# Editing a nanobody against a DUF5753 protein

Our target was a DUF5753 domain-containing protein from Thermomonosporaceae.

Target sequence: MPLGAEECLSELAFELESKGWMTLPQFDTSPKFLRVIDVRVPRIGQSVMLVAAPKVPSAEQVPWYKSATGVLFGPCTAPAKAAEAVHHLLAPWVSSALQARRDTHEPFQ

Starting nanobody, numbered sequentially rather than by an antibody scheme: QVQLQESGGGLVQPGGSLRLSCTASESIDSFRAMGWYRQISGKERELVARIYKVGDYKDYSDSVKGRFTITRDNTKNTVYLQMNSLKRGDTAVYYCNAQRLTRGGLEDIWGQGTQVTVSS

The predicted pose of the binder on its target:
């Protein structure tokens, strides 16, 4: 049988944290999801949940990781590749936010 | 197996202070997070404070912000909860928690708890 939602999201969390992301599981909600942030700019992040596989012949028919905004990150049987996809989505936003903080650094106070 | 030993609980008057300590049987660098939960009699266990390994990021419940401070000392394998301006509503059993993330999921490790009683 396919993995449960908590198990799939925990495998993704493991892969994301190995890449330096902070993950915050929200398993008491419906749907269950994983909040993914960089602690340096915690307001910037992505919520990841599971959906049914896309209805196309090439798609593996297991649950897929999806962002709250609709981006598909891949099947739950490939959490490392899904973590790469999440990273590629978030890393530019985090980099921009860190640069903006440096450019607008508040005075000594 | 990893063990967590709490200490520092006791009886204190309102407005007083206590410092809780939680010492792990192995290096605390192995945990993604450590922290404190409490169970007020008749209620479910709730988060009080947590400190994450990454960036020493700290998370506090709203009810303790500004009064409690969590800190970590890696050389003593210990996490501390400094509790100031204690109120009667802070009376609870306080539990140390450590979280480890594995490929199989999150693992929570719990101490046995230490009683904090705020009473005049």
């Amino acid at each position: 049988m396919p993995l449960g939602a908590e198990e799939c999201l925990s495998e993704l969390a493991f892969e994301l944290e190995s890449k330096g992301w902070m993950t915050l599981p929200q398993f008491d909600t419906s749907p269950k999801f994983l909040r993914v942030i960089d602690v340096r700019v915690p307001r910037i992040g992505q919520s990841v949940m599971l959906v049914a596989a896309p209805k196309v012949p090439s798609a593996e028919q297991v649950p897929w990781y999806k962002s709250a905004t609709g981006v598909l990150f891949g099947p739950c049987t490939a959490p490392a590749k899904a973590a790469e996809a999440v990273h590629h989505l978030l890393a530019p936003w985090v980099s921009s936010a860190l640069q903006a903080r440096r450019d607008t650094h508040e005075p000594f106070q | 197996q990893v063990q967590l030993q709490e200490s520092g609980g006791g009886l204190v008057q309102p407005g007083g202070s206590l410092r809780l300590s939680c010492t792990a049987s192995e290096s605390i660098d192995s945990f993604r997070a450590m922290g404190w939960y409490r169970q007020i009699s008749g209620k479910e266990r709730e988060l009080v404070a947590r400190i994450y390994k990454v960036g020493d990021y700290k998370d506090y419940s709203d009810s303790v912000k500004g009064r409690f401070t969590i800190t970590r000392d890696n050389t003593k394998n210990t996490v501390y909860l400094q509790m100031n301006s204690l109120k009667r509503g802070d009376t609870a059993v306080y539990y140390c928690n450590a979280q480890r993330l594995t490929r199989g999921g999150l693992e929570d490790i719990w101490g046995q708890g230490t009683q904090v009683t705020v009473s005049s």

Every structure and every effect on binding described here was computed, and none was measured.

## 1. R32I

We began in the binder's CDR1, where R32I replaced a long, positively charged arginine with a branched hydrocarbon. The starting design, our first parent, could not be placed reliably on the target, so Arg32 had no contacts we could name. The edit was predicted to impair binding. The variant's placement was just as uncertain, leaving no structural explanation.

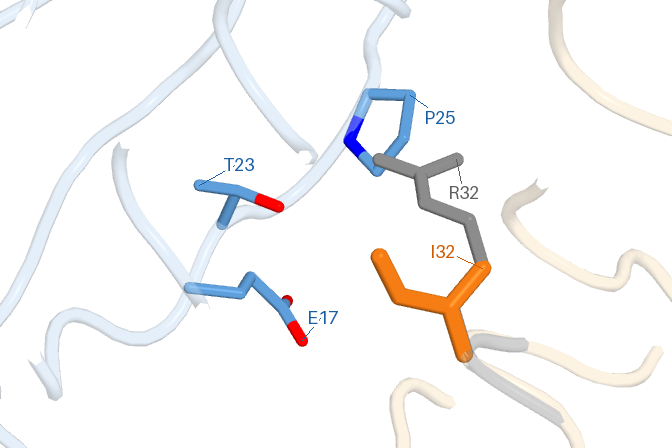
R32I near target Glu17, Thr23 and Pro25, with the old binder overlaid on the new pose and, as in every close-up, the old side chain gray, the new one orange and target residues blue. The close-ups each come from a single predicted structure, whose polar contacts are dashed; the text follows the consensus of the predictions, so the two can differ.

## 2. Y57E

Y57E exchanged a CDR2 tyrosine, whose partners were unknown, for a negatively charged glutamate. The modelled interaction got weaker. With neither design settled on the target, we could not tell whether the lost ring or the added charge mattered.

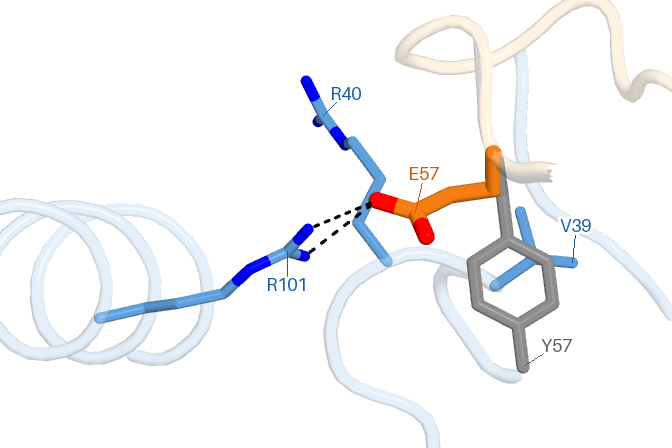
Y57E near target Val39, Arg40 and Arg101, with the old binder overlaid on the new pose.

## 3. V54F

Also in CDR2, V54F put a large aromatic ring in place of a compact valine that had no established contacts. Predicted binding fell. The extra hydrophobic surface brought no dependable pose, and we kept the parent.

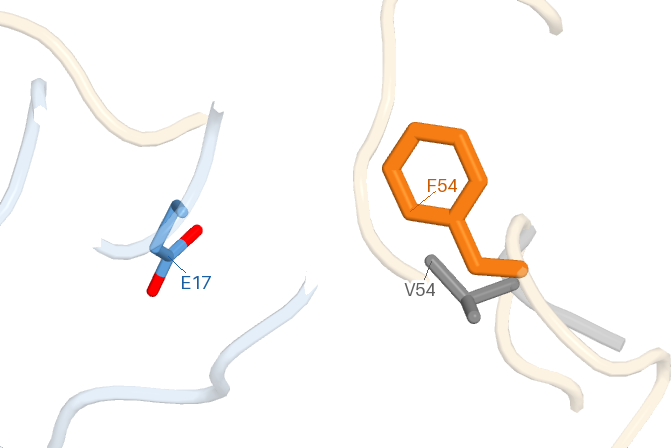
V54F near target Glu17, with the old binder superimposed on the new pose.

## 4. Y57R

Back at the binder's Tyr57, still without known partners, Y57R introduced a positive charge. This weakened the modelled interaction, and the pose remained unresolved. Both charges had now done worse than tyrosine, perhaps because both gave up its ring.

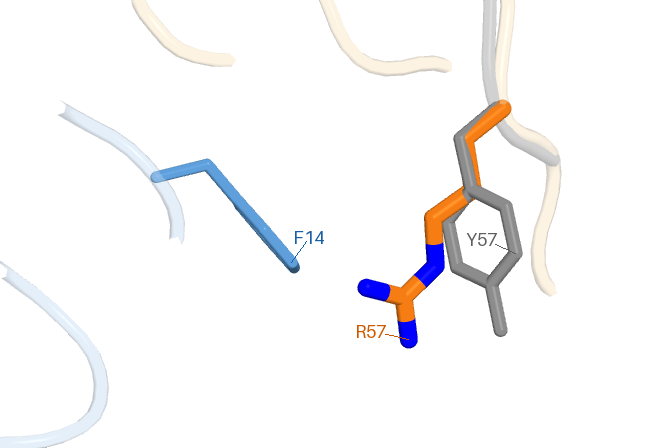
Y57R near target Phe14, with the old binder laid over the new pose.

## 5. L101K

In CDR3, L101K traded a leucine with no assignable contacts for a flexible, positively charged lysine. The variant was predicted to bind less well. It found no clear placement, so the cause stayed open.

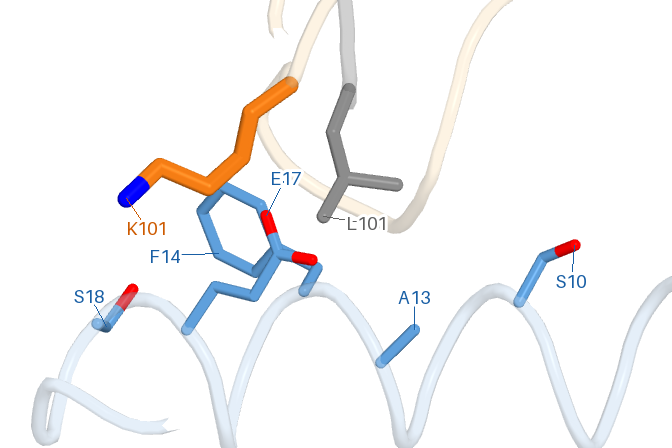
L101K with target Ser10, Ala13, Phe14, Glu17 and Ser18.

## 6. Y52G

Y52G removed the whole side chain from Tyr52 in CDR2, whose place against the target was undetermined. The computed interaction weakened, again without a trustworthy pose. Glycine offers little packing surface and loosens the backbone, and either could have contributed.

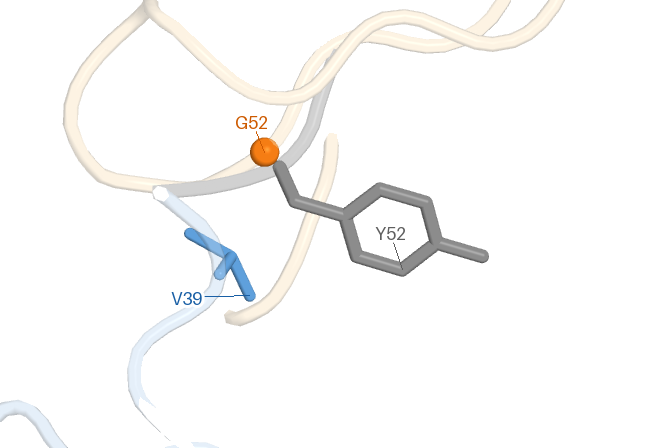
Y52G near target Val39, with the old binder overlaid on the new pose.

## 7. Y52Q

At the same unplaced tyrosine, Y52Q substituted a neutral, polar amide. Glutamine was predicted to impair binding too. Keeping a side chain that could hydrogen-bond was not enough to define a complex.

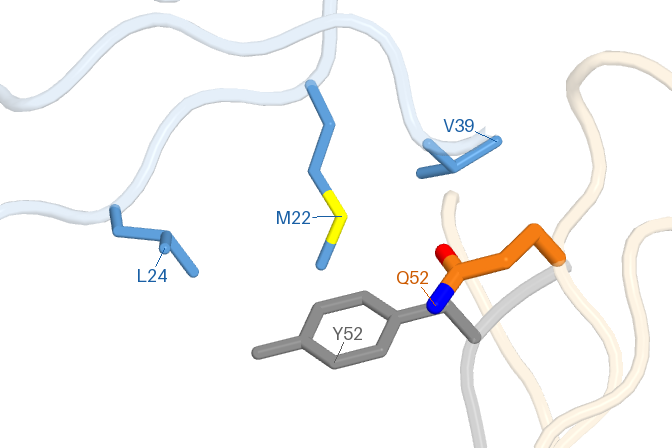
Y52Q with target Met22, Leu24 and Val39.

## 8. L101A

L101A trimmed the binder's Leu101, its partners still unknown, to a methyl group. The result was a weaker modelled interaction. Lost hydrophobic surface was a possible cause, though we had no reliable structure to check.

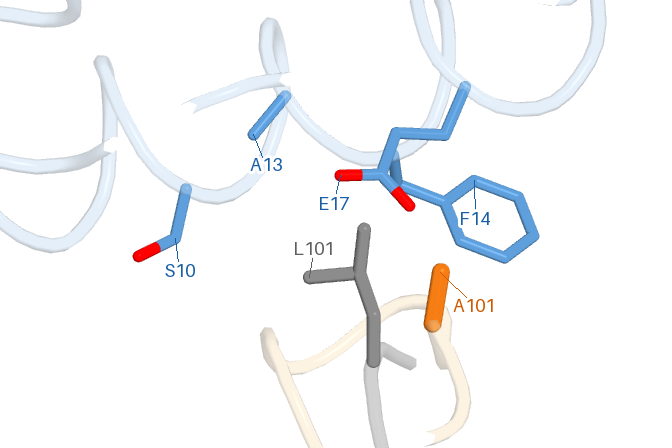
L101A with target Ser10, Ala13, Phe14 and Glu17.

## 9. L101D

L101D gave that same leucine, with no contacts yet defined, a replacement of similar shape but negative charge. Predicted binding declined, and the placement stayed ambiguous. Leucine had outperformed lysine, alanine and aspartate, suggesting that the position preferred a sizeable, uncharged side chain.

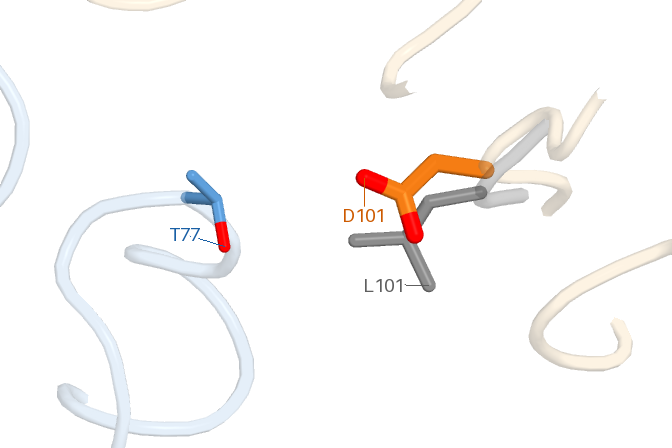
L101D near target Thr77, with the old binder superimposed on the new pose.

## 10. Y52F

Y52F kept the ring of the binder's Tyr52 and removed only its hydroxyl. As before, the parent offered no dependable contacts for this residue.

The modelled interaction became much stronger, and this variant became the parent. We now had a well-defined pose, with Phe52 resting against the target's Met22 and Leu24. Both are hydrophobic, and burying a hydroxyl without a hydrogen-bond partner is costly. Phenylalanine plausibly avoided that cost while keeping the broad surface that glycine and glutamine lacked.

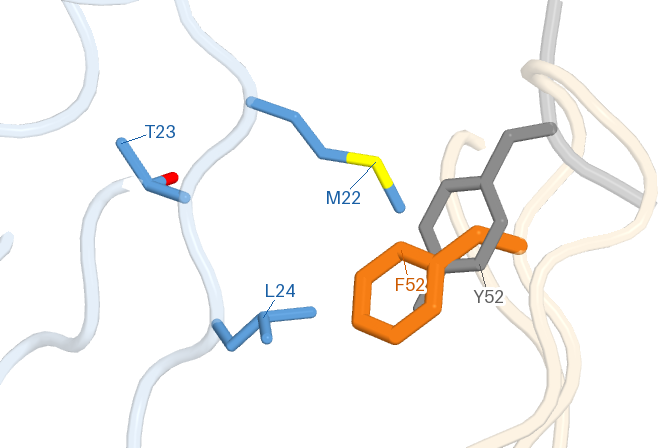
Y52F with target Met22, Thr23 and Leu24.

## 11. L106Q

Now look at the binder's Leu106 in CDR3, which lay against target Ser10, Pro25 and Phe27. L106Q replaced it with a polar side chain of similar size.

This edit was predicted to impair binding severely, and the pose was no longer reliable. The proline and phenylalanine rings offer a nonpolar surface, which probably suited leucine far better than an amide that had to shed water to sit there.

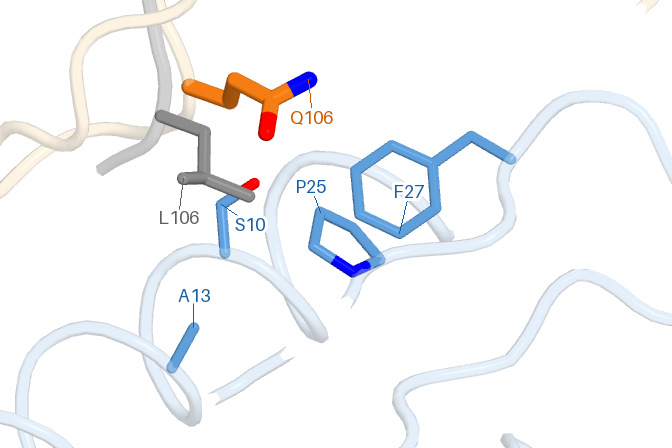
L106Q with target Ser10, Ala13, Pro25 and Phe27.

## 12. R32Q

R32Q replaced the CDR1 arginine with a shorter, uncharged residue. In the parent, Arg32 formed a salt bridge with target Glu17 and hydrogen bonds to Thr23, including its backbone.

Predicted binding dropped sharply, and the complex lost its definition. Glutamine can donate hydrogen bonds, but it lacks arginine's charge and reach. Isoleucine had lacked them too, so this polar network seemed to depend on arginine's particular chemistry.

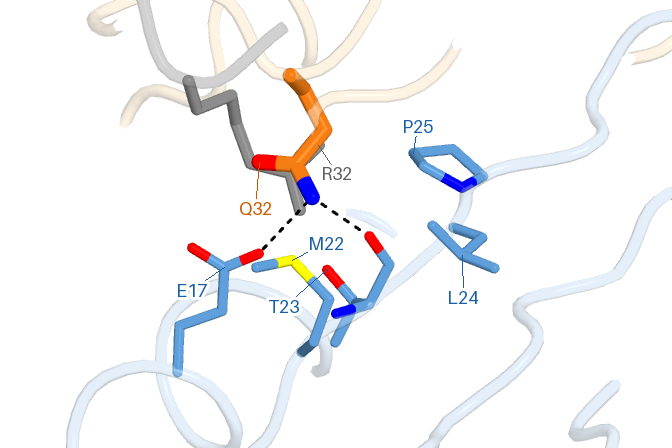
R32Q with target Glu17, Met22, Thr23, Leu24 and Pro25.

## 13. L101Y

L101Y brought an aromatic ring and a hydroxyl into CDR3. The parent's Leu101 sat against Ala13, Phe14 and Glu17 on a target helix.

The modelled interaction got stronger, and we carried the edit forward alongside Y52F. Tyr101 kept those contacts, added Ser10 and hydrogen-bonded to Thr23 on a target strand. It probably helped by covering more of the helix while giving its hydroxyl a partner.

The pose also shifted. The binder's Arg32 gained packing against target Glu17, and its Val54 against Glu17 and Trp21. Meanwhile, binder Leu47 lost a backbone hydrogen bond to target Asp28, and binder Arg50 lost its packing on Leu24 and its bond to the Pro25 backbone. The gain may therefore have reflected the whole rearrangement.

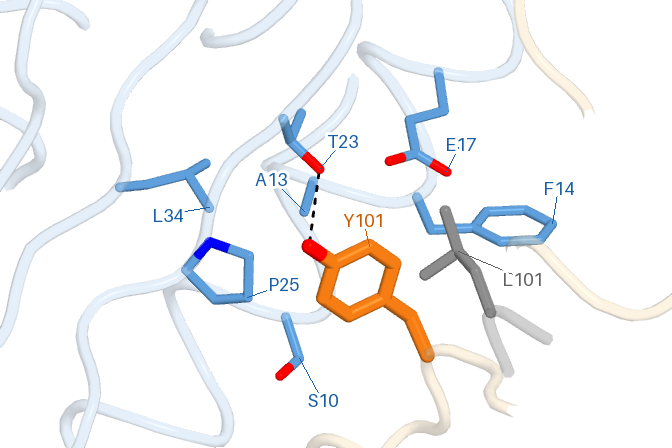
L101Y with target Ser10, Ala13, Phe14, Glu17, Thr23, Pro25 and Leu34.

## 14. G105I

G105I added a bulky, branched side chain at a CDR3 glycine that only grazed target Glu6, Glu7 and Ser10. The variant was predicted to bind far more weakly.

Ile105 did pack against Glu7, Ser10 and Glu11, but the pose moved. The binder's Leu47 and Arg50 regained contacts around target Asp28 and Pro25, while the packing just acquired by Arg32 and Val54 disappeared. Isoleucine may have wedged the loop away from this acidic stretch of helix, or prevented a bend that glycine allowed.

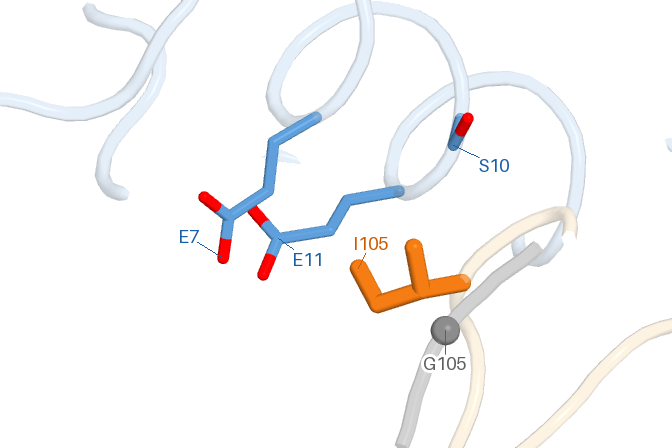
G105I near target Glu7, Ser10 and Glu11, with the old binder laid over the new pose.

## 15. Y101W

Y101W enlarged the ring at binder position 101, where tyrosine covered target Ser10, Ala13, Phe14 and Glu17 and hydrogen-bonded to Thr23. The modelled interaction weakened greatly.

Trp101 retained the packing and even reached Pro25, but it hydrogen-bonded to Glu17 instead of Thr23. Elsewhere, the binder's Arg32 and Val54 stopped packing against Glu17, and its Leu106 lost a backbone hydrogen bond to target Glu6. The larger ring probably gained its contacts at its neighbors' expense.

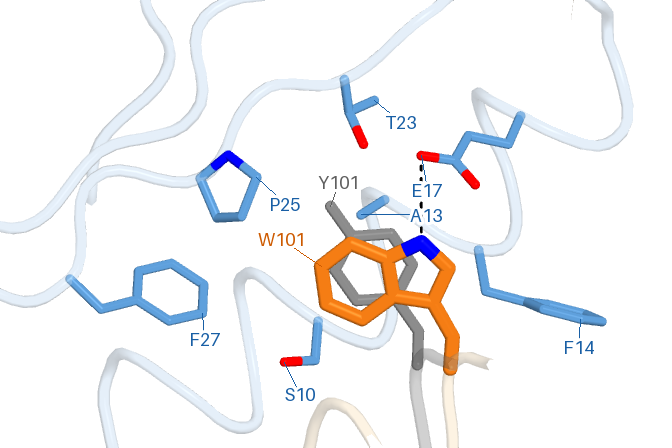
Y101W with target Ser10, Ala13, Phe14, Glu17, Thr23, Pro25 and Phe27.

## 16. V54L

V54L lengthened the binder's Val54, which nestled against target Glu17, Trp21 and Met22, by one carbon. Leucine was predicted to impair binding.

It kept Trp21 and Met22 but exchanged Glu17 for Gly20, and binder Leu106 gained packing against target Pro25. These changes did not clearly explain the loss. Since phenylalanine had also done worse, valine's compact shape may simply have fitted best.

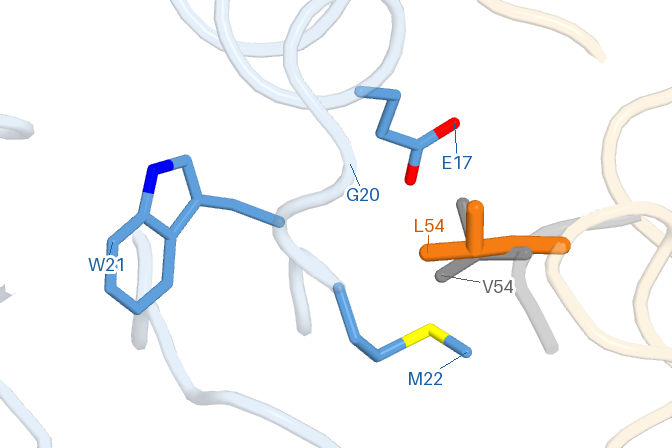
V54L with target Glu17, Gly20, Trp21 and Met22.

## 17. F52L

In this parent, the binder's Phe52 lay against target Met22. F52L kept the position hydrophobic but removed the ring.

Computed binding fell steeply, and no reliable pose survived. Hydrophobicity alone was apparently insufficient, perhaps because a shorter, branched side chain could not cover the methionine as a flat ring did.

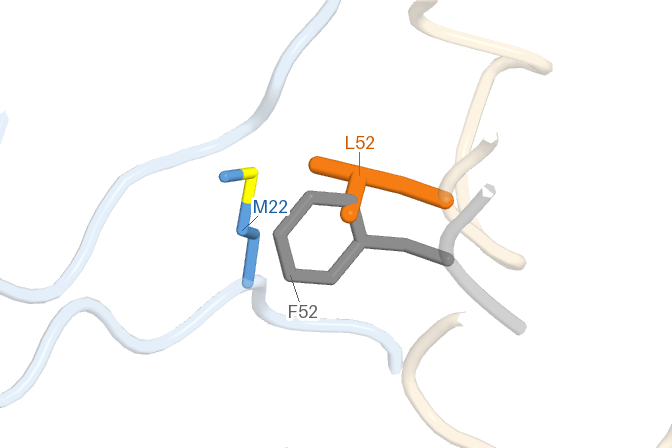
F52L with target Met22.

## 18. F52M

F52M replaced the same ring, packed on target Met22, with a long, flexible thioether. The modelled interaction got weaker, though less dramatically than with leucine.

Met52 still touched Met22, so the contacts alone did not account for the decline. Methionine may have reached where leucine could not, while lacking phenylalanine's rigid face.

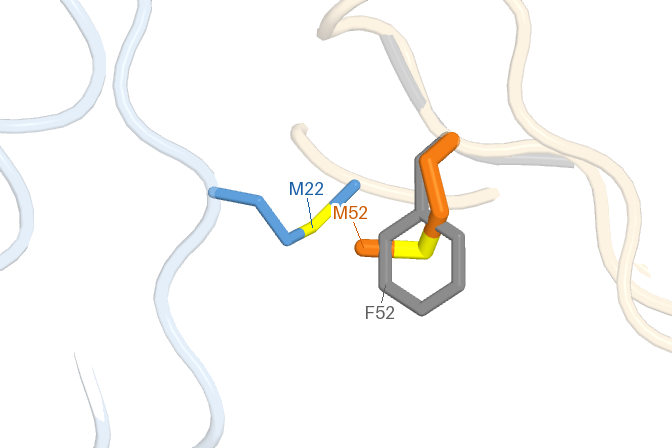
F52M with target Met22.

## 19. G55A

G55A added a methyl group to a CDR2 glycine that made no consistent contact with the target. This edit was predicted to improve binding, and we kept it.

Ala55 only brushed target Val39, which seemed too little to explain the gain. Alanine also restricts the backbone, so it may have steadied the loop carrying the binder's Phe52, Val54 and Tyr57.

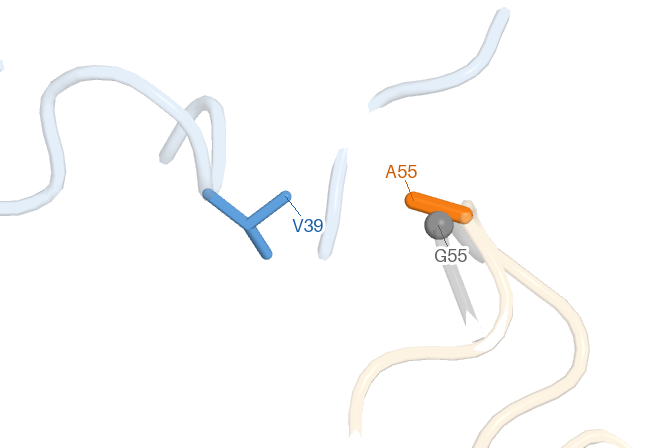
G55A with target Val39.

## What the predictions favor

The best design combined Y52F, L101Y and G55A. It had a well-defined modelled interface and was predicted to bind far more strongly than the starting nanobody.

Final sequence: QVQLQESGGGLVQPGGSLRLSCTASESIDSFRAMGWYRQISGKERELVARIFKVADYKDYSDSVKGRFTITRDNTKNTVYLQMNSLKRGDTAVYYCNAQRYTRGGLEDIWGQGTQVTVSS

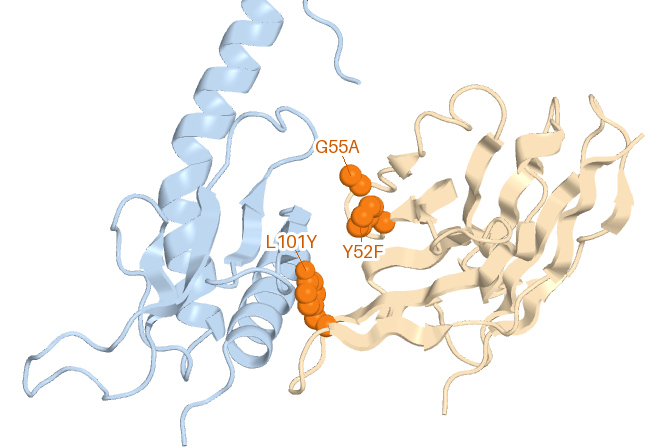
The final complex, with the target pale blue, the binder pale orange and the side chains that differ from the start as orange spheres.

So what did this target want? The predictions favored a binder spanning the helix from Glu6 to Glu17 and the neighboring stretch from Trp21 to Phe27. Two binder residues tied these together: Arg32, with its salt bridge to Glu17 and hydrogen bonds to Thr23, and Tyr101, with its ring on the helix and its own bond to Thr23.

Around them, the preferred binder had hydrophobic side chains of particular shapes: phenylalanine at 52 against target Met22, compact valine at 54 against Glu17, Trp21 and Met22, and leucine at 106 against Pro25 and Phe27, with its backbone bonded to Glu6. Alanine was favored over glycine at 55. The binder's Tyr57 covered target Met22 and Val39, although its replacements were tried only before a pose emerged. Its Arg103 formed a salt bridge with target Glu11 but was never varied.

The predictions argued against removing the charge at binder position 32, putting polar groups at 52 or 106, giving up the ring at 52, or adding charge at 57 or 101. They also disfavored extra bulk at 54 and 105, and anything as large as tryptophan at 101. Touching more of this target appeared to help only when the neighboring contacts at Glu17 stayed intact.